Nanobody substitutions at the surface of SKA complex subunit 1

Target, SKA complex subunit 1 from birds (Neognathae), possibly a single domain: MKGRLTYDQINAVVQEINKAVVGKYKIMYQPLKSMSVPARNLYHRFMEEENKDTRGVFFIVEADIKEFTQLKLDKRFHSILNILRHCQRLREVRSSKLIRYVIC

Starting nanobody (VHH): EVQLVESGGGLVQAGGSLRLSCAASGFTYILFLMTWYRQAPGKEREWVAAILLEDGPRYADSVKGRFTISRDNSKNTVYLQMNSLKPEDTAVYYCNVYELGRTLGSERYWGQGTQVTVSS

Co-folded model of the target and the binder:
Amino acid sequence: MKGRLTYDQINAVVQEINKAVVGKYKIMYQPLKSMSVPARNLYHRFMEEENKDTRGVFFIVEADIKEFTQLKLDKRFHSILNILRHCQRLREVRSSKLIRYVIC
Amino acid sequence: EVQLVESGGGLVQAGGSLRLSCAASGFTYILFLMTWYRQAPGKEREWVAAILLEDGPRYADSVKGRFTISRDNSKNTVYLQMNSLKPEDTAVYYCNVYELGRTLGSERYWGQGTQVTVSS
């Protein structure tokens, strides 16, 4: 069926992406000794995904969206991501195996 | 509107110490990531240290063990204690703030910078 994008649907995705950013960065910025085992596993993934192009900026990958939100990563979701990228709210940084969405 | 005021820079001899401050105002959210960057003449801006909560700071390898970032949430102020300063620490130091969980992609703010000069 054809998807129709409304302001409310776009805004809801923005709010969920914000939750993912907050959840990720709260884990990255807590002492390692205070982390649960699941949090430490996420922390190690986050550090492995960081590179020189993302140092000093805030980024997420699709795995972060899956981890911290209930969003379905379907065509509508990707259409909304494209809108956010076109409006310069996100920037894509691509490698051969990972797409990083840098928060602008 | 968010306002950032940096202070505490100056001239110091190698081995000395300085404490930088960044006072932030105009926030409507209390969850914000505060970051120090530095830029030496002819070089790119370099990430130095960041803090989100009162504990759990992160540091660049070049400053770890010598610099300490801390924050006072009651004053919305972040500090960078710089010890054992070296001539290579000479730079303009900038405070940066990002309000996490506000409108996506629009809430990064920069101070005007404070000069740190370390003489041998």

The site spans a helical stretch of the target from V14 to Y29, a loop running through R55, G56 and F58, and a patch around R89, L90 and I103. At the start, the nanobody's L31 and L33 (CDR1) and A50 and L52 (CDR2) lie over the target's V22, K26, Y29 and F58. Binder R58 forms a salt bridge with target E50, framework residues Y37 and W47 meet the target loop, and CDR3 reaches across to target N18 and I103. Both chains are numbered sequentially, without an antibody numbering scheme.

All structures here are computer models, and every binding outcome is predicted from them rather than measured. Each mutant is built on and compared with the incumbent, the leading design at that point.

1. L33→V is expected to be a much weaker binder, and the starting design remains the incumbent. In CDR1, L33 rests against the aromatic rings of target Y29 and F58. With valine, the model cannot place the nanobody reliably. Valine is a carbon shorter and branches next to the backbone, so it probably fills the space by these rings less well.

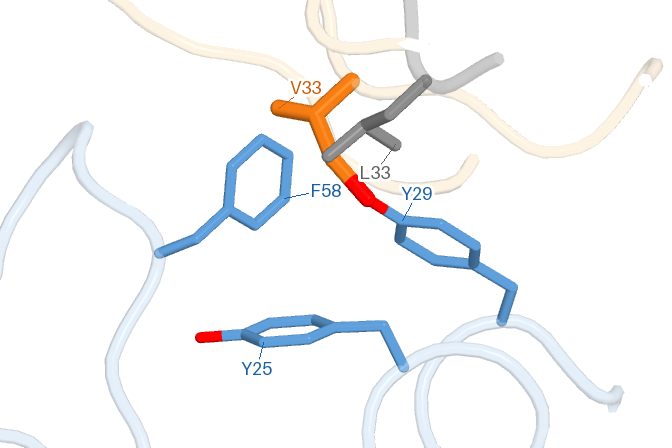
Binder L33→V beside target Y25, Y29 and F58, with the old side chain gray, the new one orange and target residues blue. Each close-up shows one of several predicted models, with close polar atoms joined by dashes; the description keeps to bonds found in a majority of the models.

2. G105→D gives what is expected to be a stronger binder, which becomes the incumbent. The CDR3 glycine only grazes target R89, I103 and C104, and the aspartate keeps just a light contact with R89. A negative charge near that arginine may help, although no salt bridge appears. The interface also shifts: binder L31 trades target K26 for F58, binder L33 gains target G56 as binder Y37 lets go of it, and binder L52 gains target Y25. The benefit could lie in this reseating as much as in the charge.

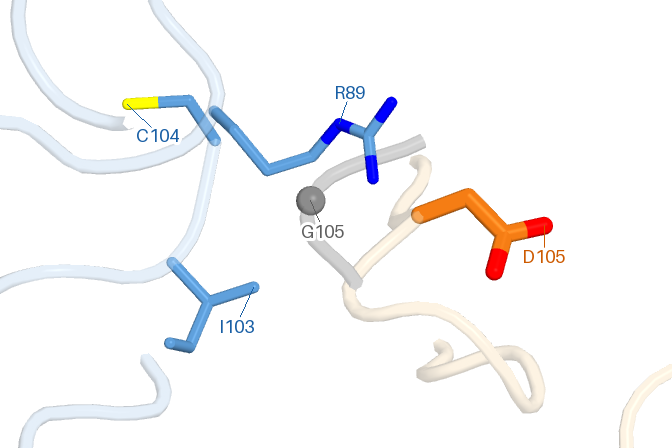
Binder G105→D with target R89, I103 and C104.

3. With L33→V/P57→T/E99→M, the mutant is expected to bind more weakly, and it is dropped. Binder V33 still reaches target Y29 and F58 but loses G56. T57 in CDR2 brushes target Y29, where proline had no lasting contact, and M99 in CDR3 is as marginal to target F58 as the glutamate was. Binder R102 gains backbone hydrogen bonds to target Q15 and N18, while binder R58 loses its hydrogen bond to target Y29 and binder L104 leaves target I103. The valine is a plausible culprit given mutant 1, but the substitutions cannot be separated here.

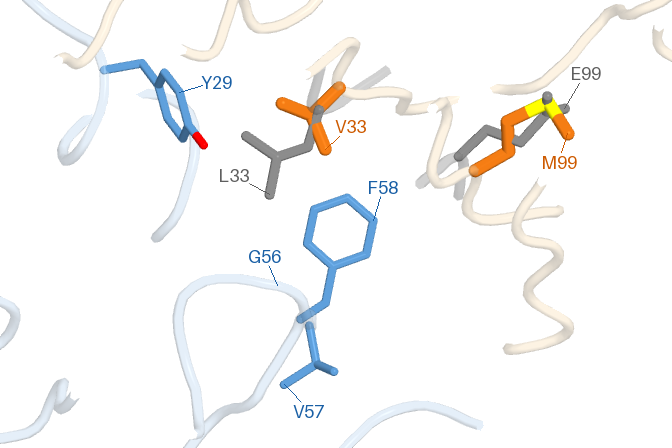
Binder L33→V and E99→M with target Y29, G56, V57 and F58.

4. E54→S/P57→T/Y98→I is expected to be a far weaker binder and is not kept. In the incumbent, neither E54 nor P57 of CDR2 holds a consistent contact. Y98 in CDR3 lies along target G56, V57 and F58 and hydrogen-bonds to the backbone of target I103, a bond that an isoleucine side chain cannot make. The mutant has no dependable docked structure, however, and the loss cannot be assigned to any one substitution.

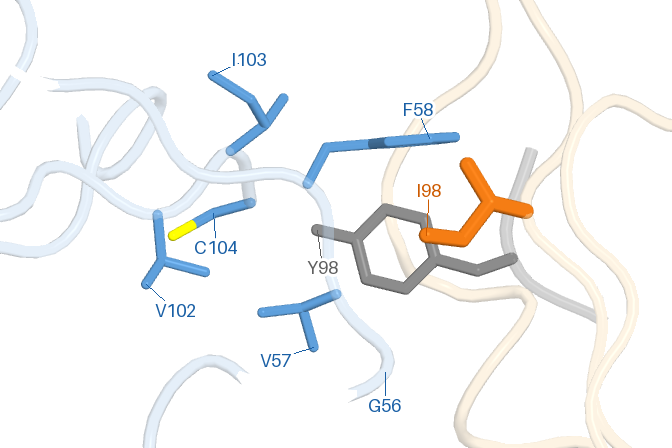
Binder Y98→I, overlaid on the incumbent's pose, with target G56, V57, F58 and V102 to C104.

5. After G101→L, binding is expected to be much weaker, so the glycine stays. This CDR3 position hydrogen-bonds to target N18 through its backbone, with either residue. The mutant even adds hydrogen bonds, from binder S106 to target C104 and from binder R108 to target G56, so the contacts do not account for the result. One possibility is that the loop needs a backbone shape that glycine adopts more easily.

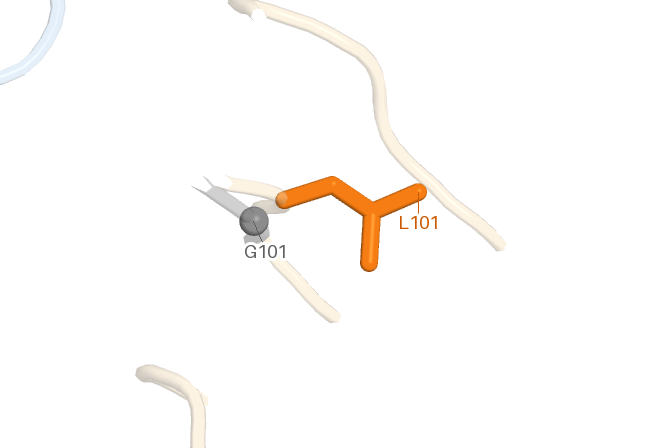
Binder G101→L, with no target residue near enough to be drawn.

6. L33→V, now alone on the D105 background, is expected to be a much weaker binder than the incumbent and is discarded. The leucine here touches target G56 as well as Y29 and F58, and shortening it again leaves the complex without a trustworthy arrangement. The same result on two backgrounds suggests that leucine's extra reach matters.

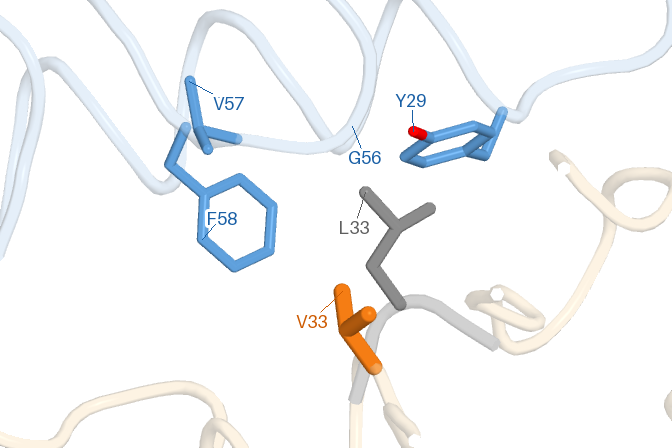
Binder L33→V with target Y29, G56, V57 and F58.

7. The combination L31→Y/I51→Y/D55→I is expected to yield a far weaker binder, leaving the incumbent in place. Beforehand, binder L31 sits against target V22 and F58, I51 skims target Y29, and D55 leans on target P31. No reliable pose emerges for the mutant. Position 51 usually points into a nanobody's core, where tyrosine could distort CDR2, but the other substitutions may contribute too.

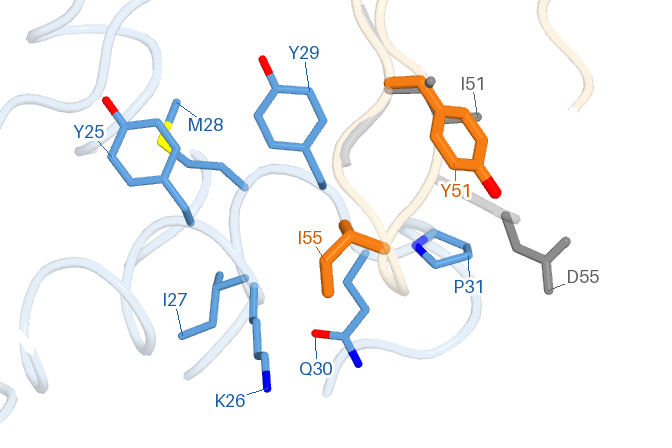
Binder D55→I and I51→Y, overlaid on the incumbent's pose, next to target Y25 through P31.

8. S106→R is expected to be a much weaker binder and is not carried forward. The CDR3 serine hydrogen-bonds to the backbone of target C104. Arginine keeps such a bond and also lies against that residue. Elsewhere, much of the shift seen in mutant 2 reverses: binder L31 returns from target F58 to K26, binder L33 and L52 lose target G56 and Y25 respectively, and binder Y37 and W47 engage target G56. The long, charged side chain may push the nanobody into a less favorable seat.

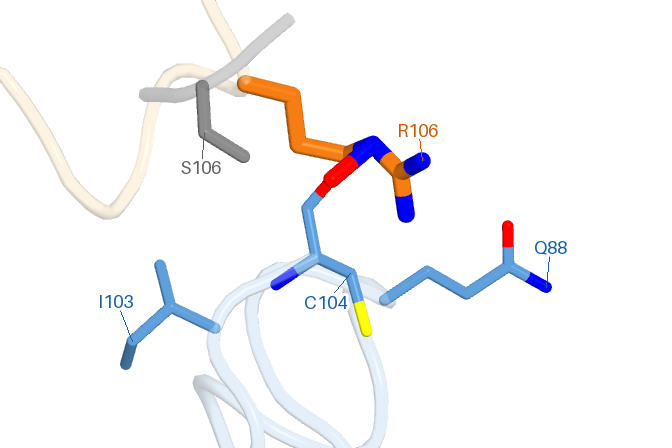
Binder S106→R with target Q88, I103 and C104.

9. For L52→Y the expectation is a weaker binder, and leucine is retained. In CDR2, L52 nestles against target Y25 and Y29. Tyrosine keeps both, adds target M28 and hydrogen-bonds to target E50, while binder L33 gains target V57 and binder R108 bonds to the backbone of target G56. However, binder L33 and A50 lose their contact with target Y29, and binder R58 loses its hydrogen bond to it. The larger ring seems to gain its own contacts at the expense of the fit around that target tyrosine.

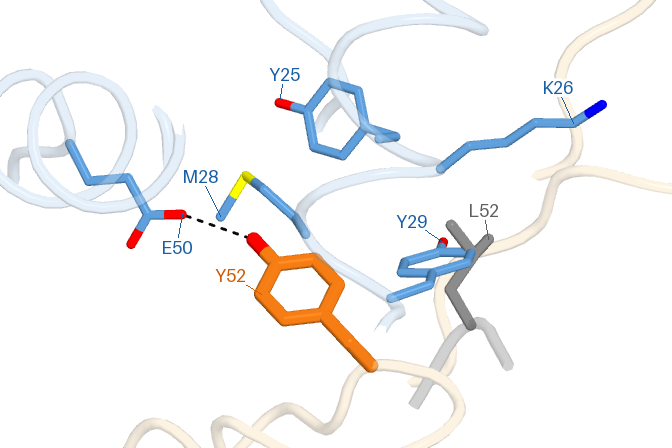
Binder L52→Y with target Y25, K26, M28, Y29 and E50.

10. L100→Y is expected to bind far more weakly and is set aside. L100 in CDR3 contacts target V21 and F58, a nonpolar spot between the helix and the loop. The model finds no convincing placement for the tyrosine mutant. A rigid ring with a polar tip is probably too much for a space that suits leucine.

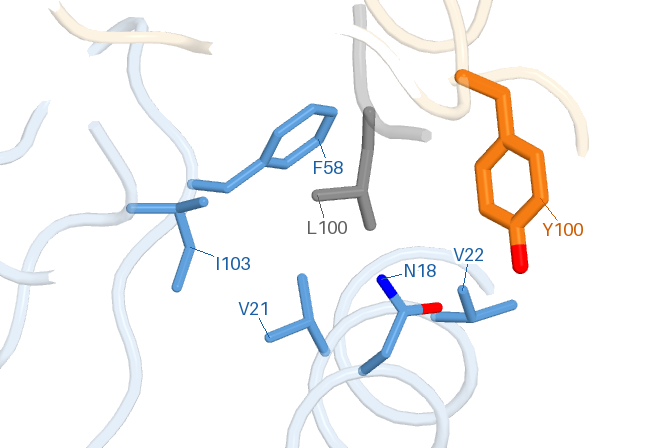
Binder L100→Y, overlaid on the incumbent's pose, with target N18, V21, V22, F58 and I103.

11. L33→F makes what is expected to be a much weaker binder, so the incumbent stands. Leucine's contacts with target Y29, G56 and F58 give way to an uncertain complex. Since both the smaller valine and the larger phenylalanine fare badly, this position appears to depend on shape as well as hydrophobicity.

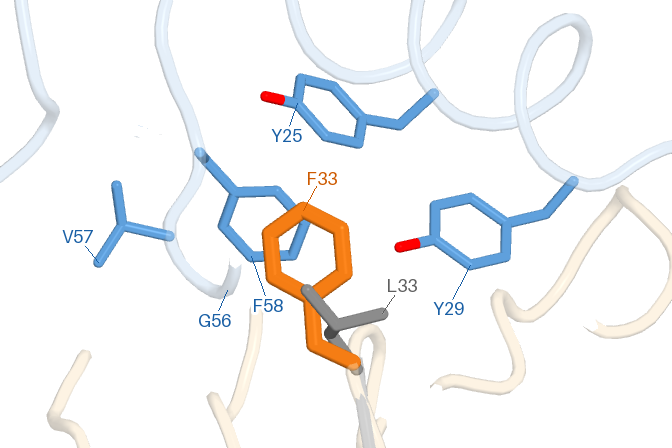
Binder L33→F, overlaid on the incumbent's pose, with target Y25, Y29, G56, V57 and F58.

12. L52→W/R102→K/L104→P is expected to be a far weaker binder and goes no further. In the incumbent, binder L52 meets target Y25 and Y29, R102 lightly touches target N18, and L104 fits among target V14, I17, N18 and I103. The mutant cannot be docked with any certainty. Tryptophan could crowd the target tyrosines, and proline would both remove a well-placed leucine and constrain CDR3, but neither effect is isolated.

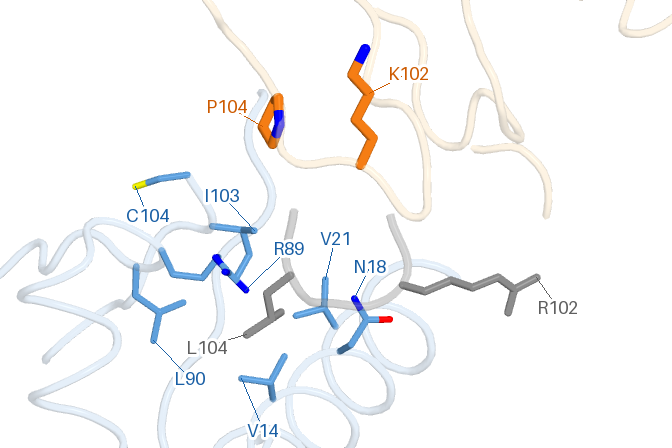
Binder L104→P and R102→K, overlaid on the incumbent's pose, with target residues including V14, N18, L90 and I103.

13. With L31→F/P57→T/S106→A, the nanobody is expected to be a stronger binder, and this mutant takes over as the incumbent. Binder F31 keeps leucine's contacts with target V22 and F58 and extends to Y25 and K26, as suits a broad nonpolar ring. A106 tucks against target I103 and C104, with a backbone-to-backbone hydrogen bond to C104 in place of serine's bond. T57 only brushes target Y29. Binder R102 gains a backbone hydrogen bond to target Q15, while binder R58 loses its bond to target Y29, which is thus apparently dispensable. The added packing at 31 and 106 is a reasonable explanation, though the credit belongs to the set.

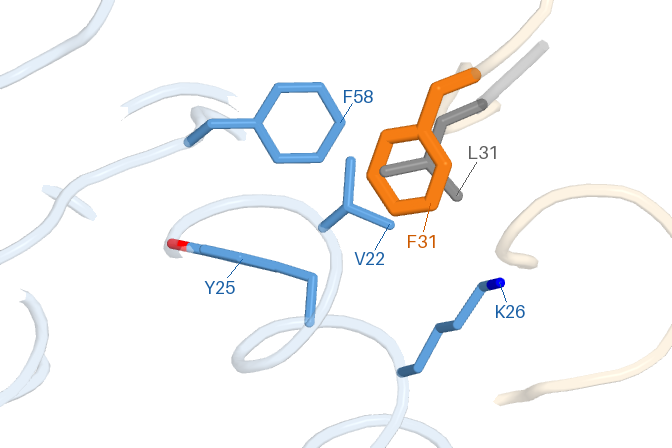
Binder L31→F with target V22, Y25, K26 and F58.

14. E99→R is expected to be a much weaker binder, and the glutamate is kept. E99 has only a glancing contact with target F58, yet the arginine mutant has no well-defined bound position. Direct contacts offer little explanation. Reversing the charge may unsettle CDR3 itself or be unwelcome near a target rich in lysine and arginine.

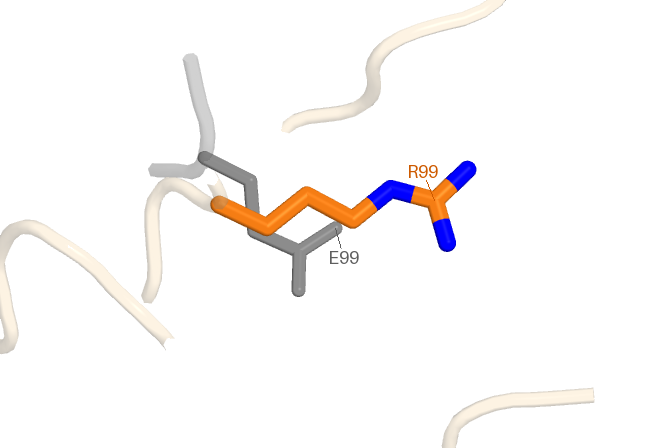
Binder E99→R, overlaid on the incumbent's pose, with no target residue close enough to show.

15. G101→S leaves the nanobody expected to bind much more weakly, and the incumbent is unchanged. The glycine's backbone hydrogen-bonds to target N18, whereas the serine mutant yields no credible complex. Both a small polar side chain and the larger leucine of mutant 5 are costly here, which supports the inference that the loop relies on glycine's flexibility.

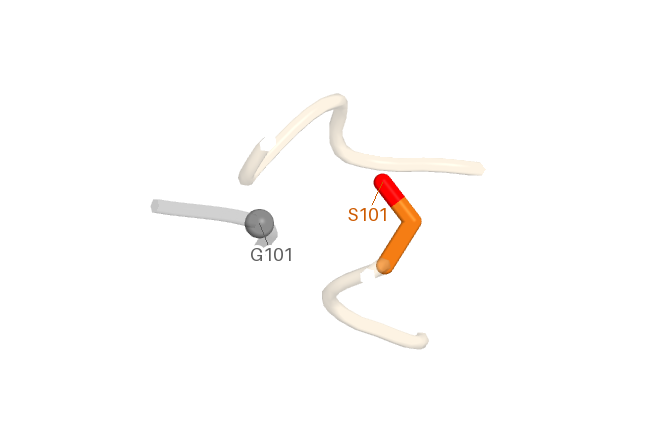
Binder G101→S, overlaid on the incumbent's pose, with no target residue within drawing range.

16. Y98→I on its own is expected to be a stronger binder and becomes the incumbent. Isoleucine retains the packing against target V57 and F58 and gives up tyrosine's hydrogen bonds to the backbone of target F58 and I103. Nothing new is gained, so the contacts do not explain the improvement, though a compact nonpolar side chain may fit more comfortably. The same substitution was part of mutant 4, whose loss therefore probably reflects its other substitutions or its different background.

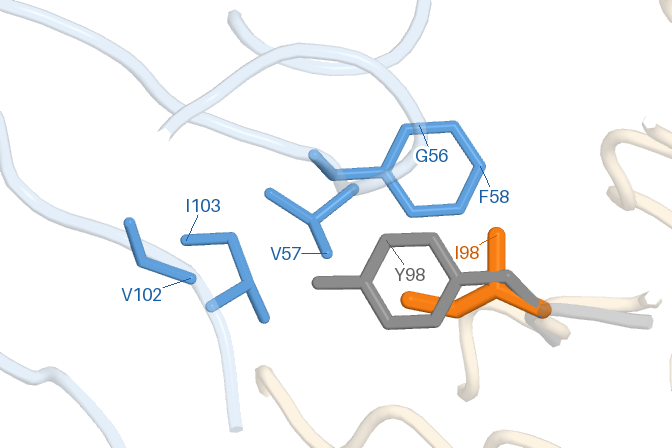
Binder Y98→I with target G56, V57, F58, V102 and I103.

The best design overall is mutant 16, which carries L31→F/P57→T/Y98→I/G105→D/S106→A. It is expected to be a much stronger binder than the start, and its interface is modeled with confidence.

Final nanobody: EVQLVESGGGLVQAGGSLRLSCAASGFTYIFFLMTWYRQAPGKEREWVAAILLEDGTRYADSVKGRFTISRDNSKNTVYLQMNSLKPEDTAVYYCNVIELGRTLDAERYWGQGTQVTVSS

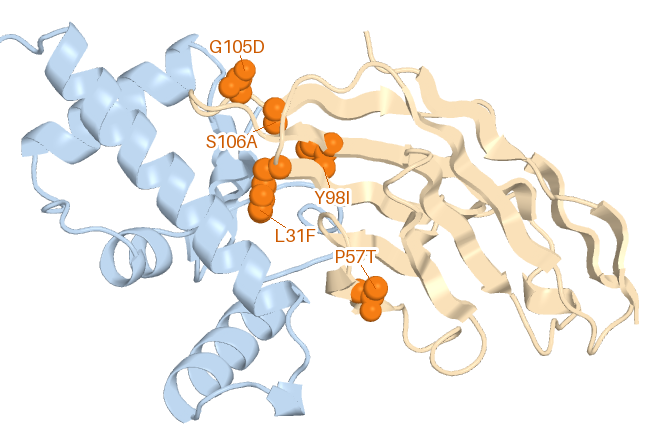
The whole final complex, with the target pale blue, the binder pale orange and side chains that differ from the start as orange spheres.

Against this target, the predictions favor closely fitted nonpolar side chains around its Y25, Y29 and F58. On the binder, that means leucine at 33, 52 and 100, isoleucine at 98, and phenylalanine at 31, the last supported only in combination. Binder L104 covers the patch at target V14, I17 and I103, and binder R58 keeps its salt bridge to target E50, though neither is tested alone. CDR3 also holds target Q15, N18, R89 and C104 through backbone hydrogen bonds, and does best in these models with glycine at 101, aspartate at 105 and a small residue at 106.

The predictions disfavor valine or phenylalanine at binder position 33, aromatic rings at 52 and 100, leucine or serine at 101, and arginine at 99 or 106. Extra hydrogen bonds are a poor guide here, since mutants 5 and 9 gain some and are predicted to be weaker, while mutant 16 sheds some and is predicted to be stronger.